The binder covered a largely basic surface of the bacterial RQC P-site tRNA stabilizing factor, where lysines and arginines surrounded a small hydrophobic patch on one helix and continued into the neighbouring loops. The binder was a helical miniprotein of 90 residues. All structures and effects were computed rather than measured, each outcome coming from a comparison of predicted interfaces.

Target sequence: MRLDYFLKLSRLVKRRPLAKEMCDKQLVQVNDQAAKAGKELRVGDIVALKFRHRRLKVRVEQLPERTIAKEAVAALYTVLEDIQEHEDDLTW

Starting binder sequence: GLKKLENLYEEALDAVAKKDKKKALKLYKNFEKEIENNIEEVIVDGYYPYKYEFGDDDKSDEEILKFVIKEVVSMREELEEELEELLEEQ

Structure prediction before any mutation:
Amino acid sequence: MRLDYFLKLSRLVKRRPLAKEMCDKQLVQVNDQAAKAGKELRVGDIVALKFRHRRLKVRVEQLPERTIAKEAVAALYTVLEDIQEHEDDLTW
Amino acid sequence: GLKKLENLYEEALDAVAKKDKKKALKLYKNFEKEIENNIEEVIVDGYYPYKYEFGDDDKSDEEILKFVIKEVVSMREELEEELEELLEEQ
């Protein structure tokens, strides 16, 4: 599954163009490396997201092929870190 | 506005996931109606969230509005694809 599609499907990012924009700005890492929107994910991959005031790290648990029901979204990943940060303090 | 459009988009995708063809089609029709009747309001509603949420100080107002349009088009294209797939099942 492409990284950008996973981010949209999991609701971690609102929509796919936004997920691609974040990847283009190197705000998304897979296994501690900046990743392109088209990176193929595998179950167990660690995805890190850098938002303006939040840093989020998740482990991929499932990679369904199609859109899923709202109540099933939480099963797609496990949150490993969820840190609120001031923009000036953000590091990788 | 954009929030109503986003809610219709999310509800339509949920209906597709649940194989509810009638509900998915109704929500898609409402999504298209919101675009057709309110596109200028939708685009303007999206300006400030995209400008401030992602902090791109180098983008002009026109570039930000173009990005909002891209987001709306992406939602529409995804719904159309998902509905076509759902309706072609058996």
């Amino acid at each position: 599954m492409r990284l950008d599609y996973f981010l949209k499907l999991s609701r971690l990012v609102k929509r796919r163009p936004l997920a691609k924009e974040m990847c283009d700005k190197q705000l998304v890492q897979v296994n501690d490396q900046a990743a392109k929107a088209g990176k193929e994910l595998r179950v167990g991959d660690i995805v890190a997201l850098k938002f303006r005031h939040r840093r989020l790290k998740v482990r991929v648990e499932q990679l369904p092929e199609r859109t899923i029901a709202k109540e099933a979204v939480a099963a797609l990943y496990t949150v490993l870190e969820d840190i609120q940060e001031h923009e000036d303090d953000l590091t990788w | 506005g954009l929030k109503k459009l986003e809610n219709l988009y999310e509800e339509a995708l949920d209906a597709v996931a649940k194989k509810d063809k009638k509900k998915a089609l109704k929500l898609y029709k409402n999504f298209e109606k919101e675009i057709e009747n309110n596109i200028e309001e939708v685009i303007v509603d999206g300006y400030y969230p995209y400008k401030y949420e992602f902090g791109d100080d180098d983008k002009s107002d026109e570039e930000i509005l173009k990005f909002v349009i891209k987001e709306v088009v992406s939602m529409r294209e995804e719904l159309e694809e998902e509905l076509e797939e759902l309706l072609e099942e058996q």

In the starting design, the first running best, binder helix 1 lay along target residues Thr67 to Glu71 and reached target Arg15 through Glu6. Helix 3 met target Leu18 and Arg52, while helix 4 covered target Pro17 and formed salt bridges with target Lys8 and Arg15. Every change below was made in the binder.

## Trial 1: Tyr52Glu and Met75Phe

Tyr52Glu with Met75Phe left predicted affinity about the same, and neither was kept. Position 52 in helix 3 retained its hydrogen bond to target Arg52, which used the binder's backbone and so did not require tyrosine. In helix 4, phenylalanine rested against target Arg15 as methionine had, suggesting that either hydrophobic side chain could serve.

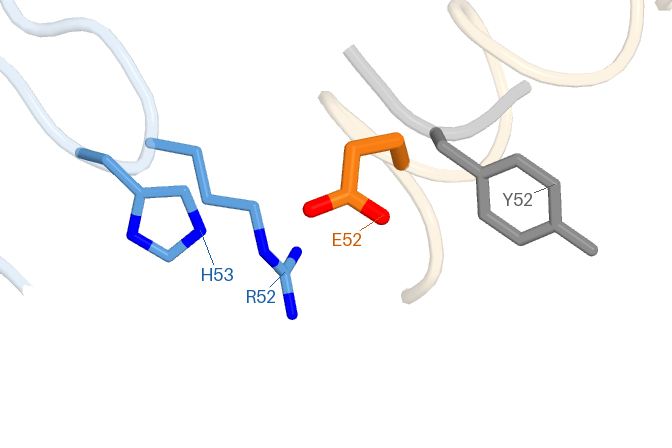
Tyr52Glu is shown with the old side chain in gray, the new one in orange, and target Arg52 and His53 in blue. Here and below, any dashes link polar atoms that lie close in one sampled model; the discussion ignores those that don't recur across predictions.

## Trial 2: Tyr9Gln and Ala17Tyr

The variant carrying Tyr9Gln and Ala17Tyr, both in helix 1, was predicted to bind more weakly and was set aside. Tyr9 had only grazed target Lys8 and Arg15, whereas Ala17 had nestled against target Thr67, Ile68 and Ala69. A tyrosine may have been too large for that space, but the variant could not be placed reliably, and either change could have been responsible.

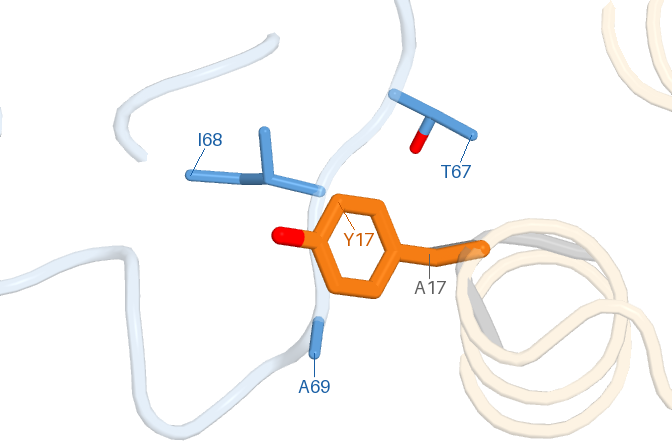
Ala17Tyr is shown beside target Thr67, Ile68 and Ala69, with the variant laid onto the earlier design's pose.

## Trial 3: Glu10Tyr

Glu10Tyr made no appreciable difference to predicted affinity, so the starting design stood. The glutamate in helix 1 had scarcely reached target Lys70. The tyrosine lay against target Arg11 and Lys14 and formed a hydrogen bond with the latter's backbone. These gains may have been offset by losing a negative charge near a basic surface.

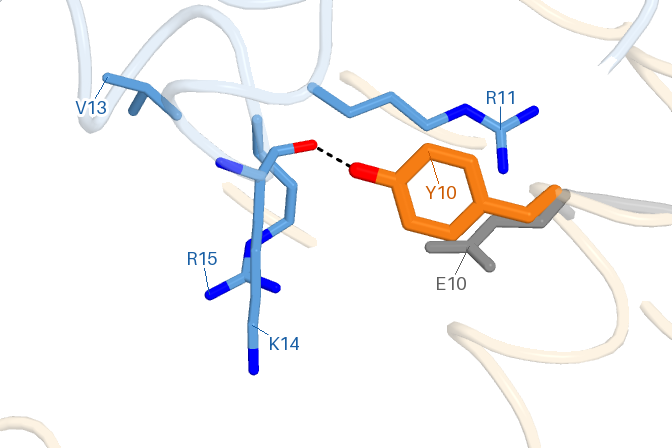
Glu10Tyr is shown with target Arg11, Val13, Lys14 and Arg15.

## Trial 4: Phe54Trp and Glu71Arg

With Phe54Trp and Glu71Arg, predicted affinity was lower, and the pair was dropped. Phe54 in helix 3 had touched target Leu18. Binder Glu71 in helix 4 had formed a salt bridge with target Arg15 and a hydrogen bond to the backbone of target Leu18. An arginine would be expected to repel Arg15, although no dependable pose was obtained and the larger ring at position 54 may also have contributed.

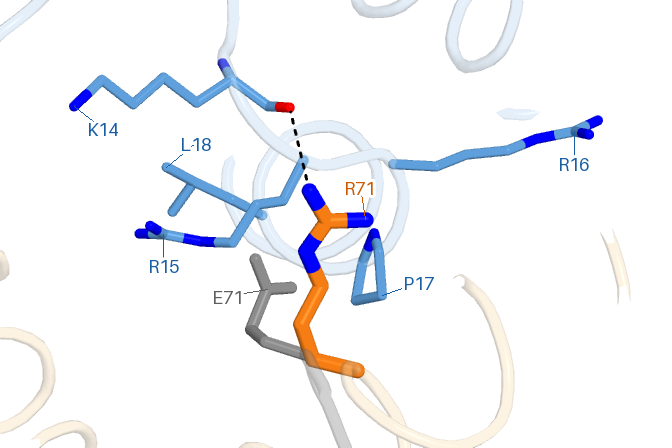
Glu71Arg is shown against target residues Lys14 to Leu18.

## Trial 5: Phe54Ile and Ser74Ile

Phe54Ile and Ser74Ile together lowered predicted affinity and were not retained. Phe54 and the helix 4 residue Ser74 had met the target's hydrophobic patch at Leu18 and Pro17, respectively. Isoleucine is hydrophobic, but its branched shape may have fitted poorly in place of a flat ring or a small serine. The variant's placement was too uncertain to confirm this.

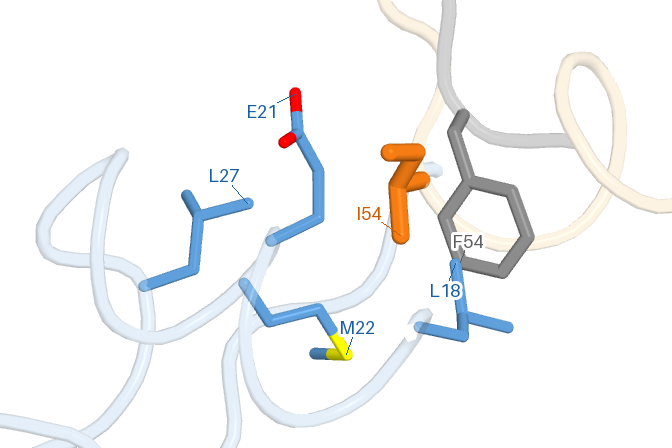
Phe54Ile is shown among target Leu18, Glu21, Met22 and Leu27.

## Trial 6: Tyr9Asp

The Tyr9Asp variant was predicted to bind more tightly and became the running best. Where the tyrosine had made only glancing contact, the aspartate formed a salt bridge with target Lys8, a plausible source of the gain. Contacts also shifted elsewhere: binder Tyr50 moved its hydrogen bond from target Arg15 to Glu21, and binder Glu53 gained one to the backbone of target Arg52.

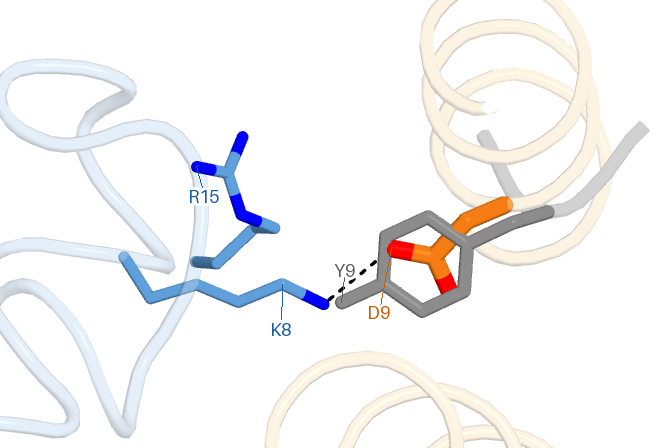
Tyr9Asp is shown with target Lys8 and Arg15.

## Trial 7: Glu53Ala and Phe67Gly

Predicted affinity was far lower after Glu53Ala and Phe67Gly, which were discarded. Glu53 in helix 3 had bonded to the backbone of target Arg52, and Phe67 in helix 4 had covered target Pro17 and Glu21. The changes removed the groups making those contacts, and glycine may also have loosened the helix. No reliable pose emerged, and the two effects could not be separated.

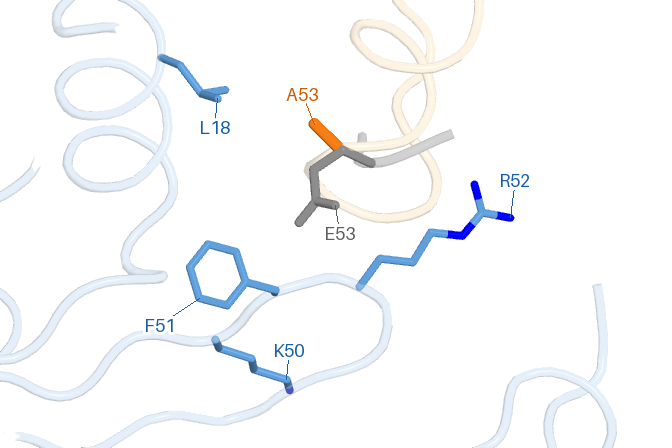
Glu53Ala is shown near target Leu18, Lys50, Phe51 and Arg52.

## Trial 8: Asp57Trp and Glu78Trp

A design with Asp57Trp and Glu78Trp was predicted to bind much more weakly and went no further. The loop residue Asp57 had paired with target Lys25, despite lying near target Glu21, while Glu78 in helix 4 had paired with target Lys8. Bulky, neutral tryptophans could supply neither salt bridge, which may explain the loss, though the new complex could not be modelled with confidence.

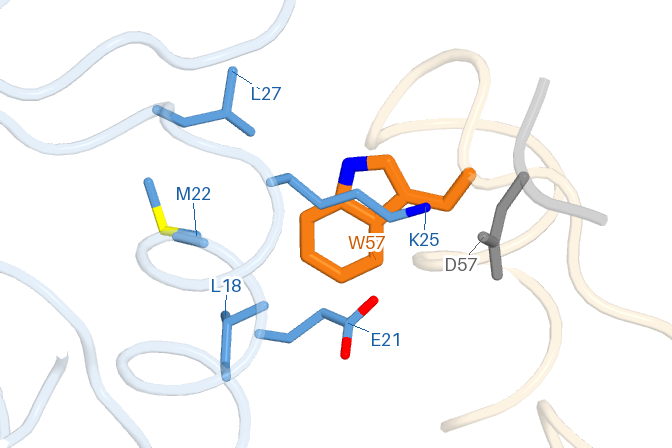
Asp57Trp is shown with nearby target residues, including Glu21, Met22 and Lys25.

## Trial 9: Glu10Tyr and Glu53Gln

Combining Glu10Tyr with Glu53Gln raised predicted affinity, and both joined Tyr9Asp in the running best. Tyr10 kept the glutamate's contact with target Arg11 and added target Lys70, perhaps because an aromatic ring lies well against long basic side chains. Gln53 preserved the hydrogen bond to the backbone of target Arg52. Glu10Tyr alone had been neutral in trial 3, but that design lacked Asp9, so neither change could be given sole credit.

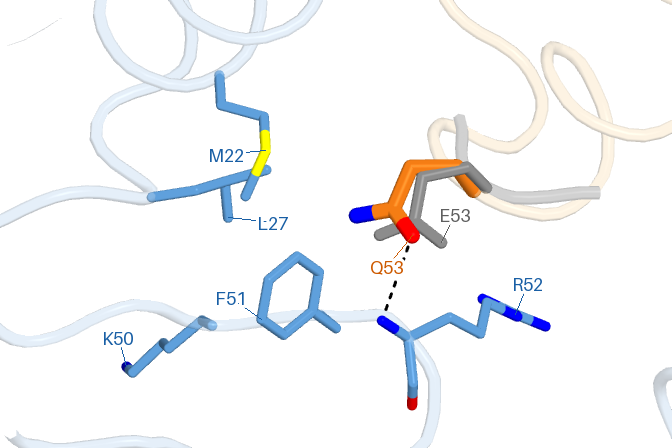
Glu53Gln is shown with target Met22, Leu27, Lys50, Phe51 and Arg52.

## Trial 10: Asp9Arg and Asp57Gly

Asp9Arg and Asp57Gly gave a far lower predicted affinity, leaving the running best unchanged. The two aspartates had formed salt bridges with target Lys8 and Lys25, respectively. Both acidic partners were now gone, and Arg9 would probably have faced a like charge. This remained an inference, since the variant had no trustworthy pose.

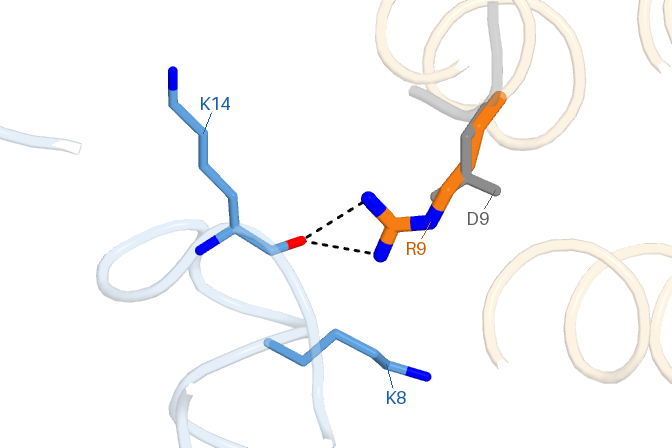
Asp9Arg is shown beside target Lys8 and Lys14.

## Trial 11: Leu2Asp and Glu84Lys

With Leu2Asp and Glu84Lys, the binder was predicted to bind much more tightly, and both changes were carried forward. Leu2, in the N-terminal loop, had only brushed target Arg15, and Asp2 made no lasting contact. Position 84 in helix 4 made none before or after. Elsewhere, binder Tyr10 left target Lys70 for Lys8 and Lys14, gaining a hydrogen bond to the Lys8 backbone. The changed residues' own contacts did not explain the gain.

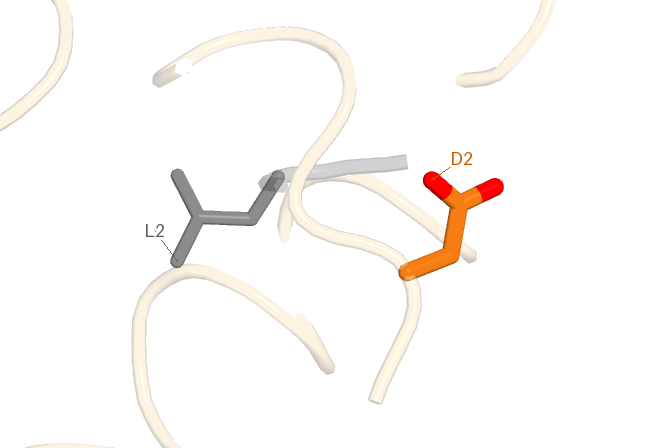
Leu2Asp is shown with the old binder laid onto the new pose and no target residue close enough to be drawn.

## Trial 12: Glu40Arg

Glu40Arg sharply reduced predicted affinity and was rejected. Glu40 in helix 3 had no persistent contact with the target, and the variant could not be positioned reliably, so contacts offered no explanation. The charge reversal may have weakened overall attraction to the basic surface or disturbed the binder's own fold.

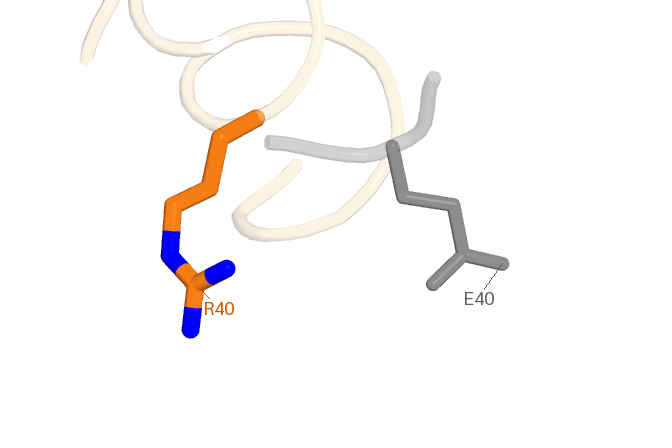
Glu40Arg is shown with the variant laid onto the earlier design's pose and no target residue near enough to appear.

## Trial 13: Glu6Trp

The single change Glu6Trp was predicted to make binding far weaker and was not adopted. In the running best, Glu6 had lain against target Lys14 and Arg15 and formed salt bridges with both. Tryptophan still touched Arg15 but made neither bridge. Although new contacts appeared elsewhere, the result suggested that negative charge mattered more than bulk here.

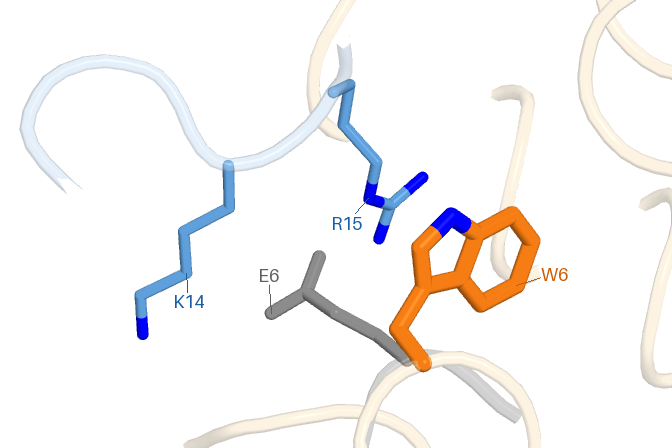
Glu6Trp is shown with target Lys14 and Arg15.

## Trial 14: Pro49Asp

For Pro49Asp, predicted affinity was lower, and proline was retained. Pro49 in helix 3 had lightly touched target Leu18, whereas aspartate found no steady partner. Nearby, binder Tyr50 lost its packing against target Glu21, and binder Gln53 its packing against target Met22. Replacing the rigid proline may have shifted this part of the helix.

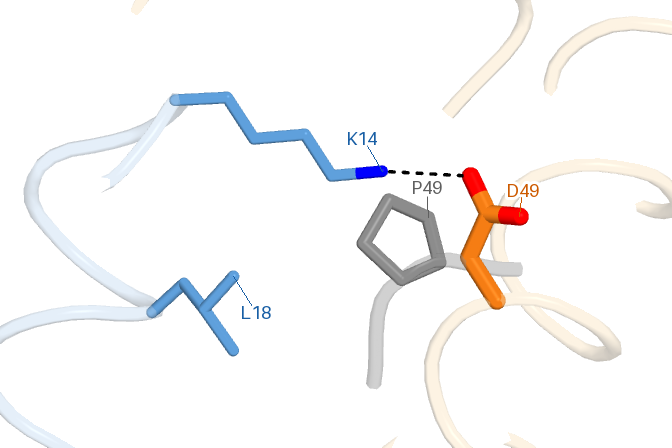
Pro49Asp is shown near target Lys14 and Leu18.

## Trial 15: Pro49Phe and Leu65Ile

The variant with Pro49Phe and Leu65Ile was predicted to bind more weakly and was set aside. Phe49 met target Leu18 more fully than proline had, while position 65 in helix 4 remained outside the interface. However, binder Gln53 lost its contact with target Met22 and its hydrogen bond to the backbone of target Lys50. This echoed trial 14, although Leu65Ile could also have contributed.

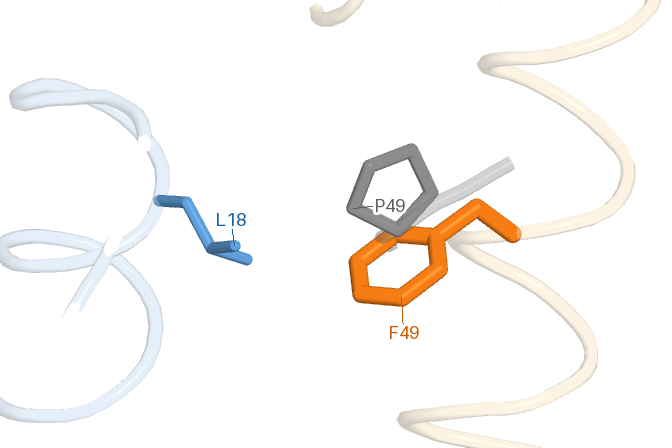
Pro49Phe is shown beside target Leu18.

## Trial 16: Leu65Ile and Glu85Val

Leu65Ile paired with Glu85Val lowered predicted affinity, so the running best stood. Position 65 again had no steady target contact, and Val85 in helix 4 touched target Arg66 as the glutamate had. Binder Gln53 lost its contact with target Met22, and binder Glu82 its hydrogen bond to the backbone of target Thr67. Removing an acid beside Arg66 may have been costly, as may placing a branched isoleucine in the helix.

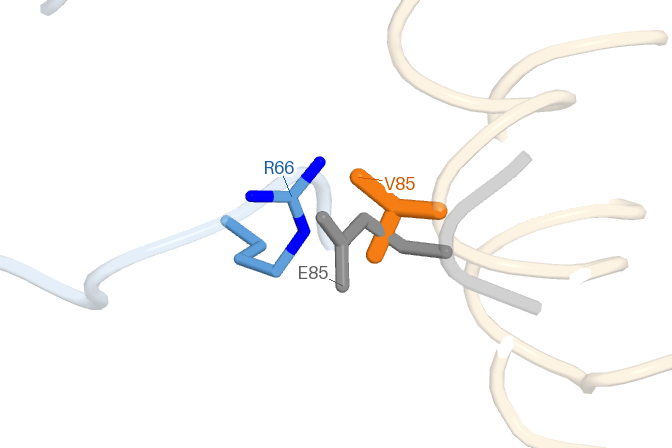
Glu85Val is shown with target Arg66.

## Trial 17: Asp9Trp and Tyr52Leu

After Asp9Trp and Tyr52Leu, predicted affinity was much lower, and neither was kept. Trp9 rested on target Lys8 without the aspartate's salt bridge, and binder Glu78 lost its bridge to the same lysine. Tyr52 had lain against target His53, whereas Leu52 hardly reached target Arg52. The loss was consistent with a preference for an acid at position 9, though the pair did not isolate it.

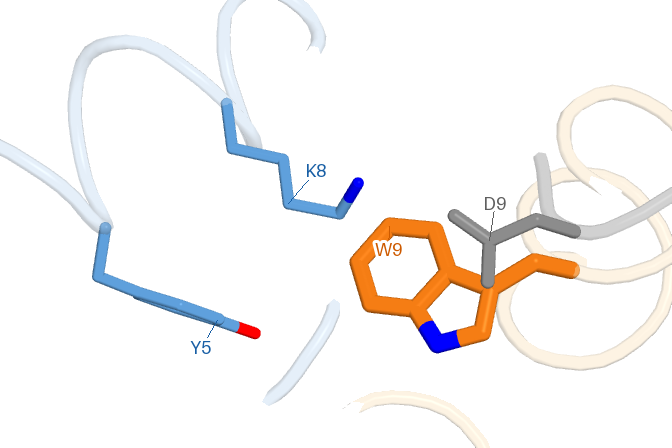
Asp9Trp is shown with target Tyr5 and Lys8.

## The final design

The best design overall was that of trial 11, carrying Leu2Asp, Tyr9Asp, Glu10Tyr, Glu53Gln and Glu84Lys. It was predicted to bind much more tightly than the starting design, and its interface was modelled with confidence.

Final binder sequence: GDKKLENLDYEALDAVAKKDKKKALKLYKNFEKEIENNIEEVIVDGYYPYKYQFGDDDKSDEEILKFVIKEVVSMREELEEELKELLEEQ

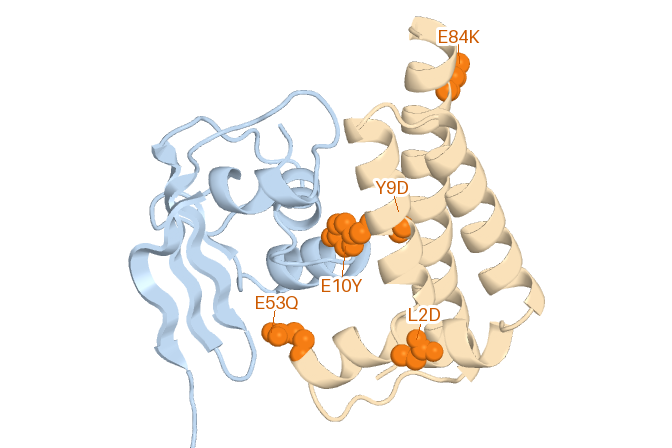
The whole final complex is shown with the target in pale blue, the binder in pale orange, and the side chains that differ from the start as orange spheres.

The predictions favored acidic binder side chains placed directly opposite the target's basic ones. Single changes gave the clearest support for Glu6, facing target Lys14 and Arg15, and Asp9, facing target Lys8. Binder Glu71, Glu78 and Glu82 extended the pattern to target Arg15, Lys8 and Arg66, respectively, though none was tested alone. Net charge was not a sufficient guide, since Pro49Asp added an acid and lowered predicted affinity.

Around these salt bridges, the favored design placed a small Ala17 against target Thr67 to Ala69 and an aromatic Tyr10 among target Lys8, Arg11 and Lys14. Its polar Gln53 bonded to the target backbone at Lys50 and Arg52, while its Phe54 covered target Met22 and Leu27 and its Phe67 covered target Pro17. Support for these choices came from paired changes and was less certain, and the benefit of Asp2 with Lys84 remained unexplained.

The predictions weighed against replacing salt-bridging acids with basic or bulky neutral residues, reversing the charge at binder position 40, and substituting binder Pro49. More tentatively, they disfavored enlarging binder Ala17 or Ser74 and replacing the phenylalanines that covered the target's hydrophobic patch.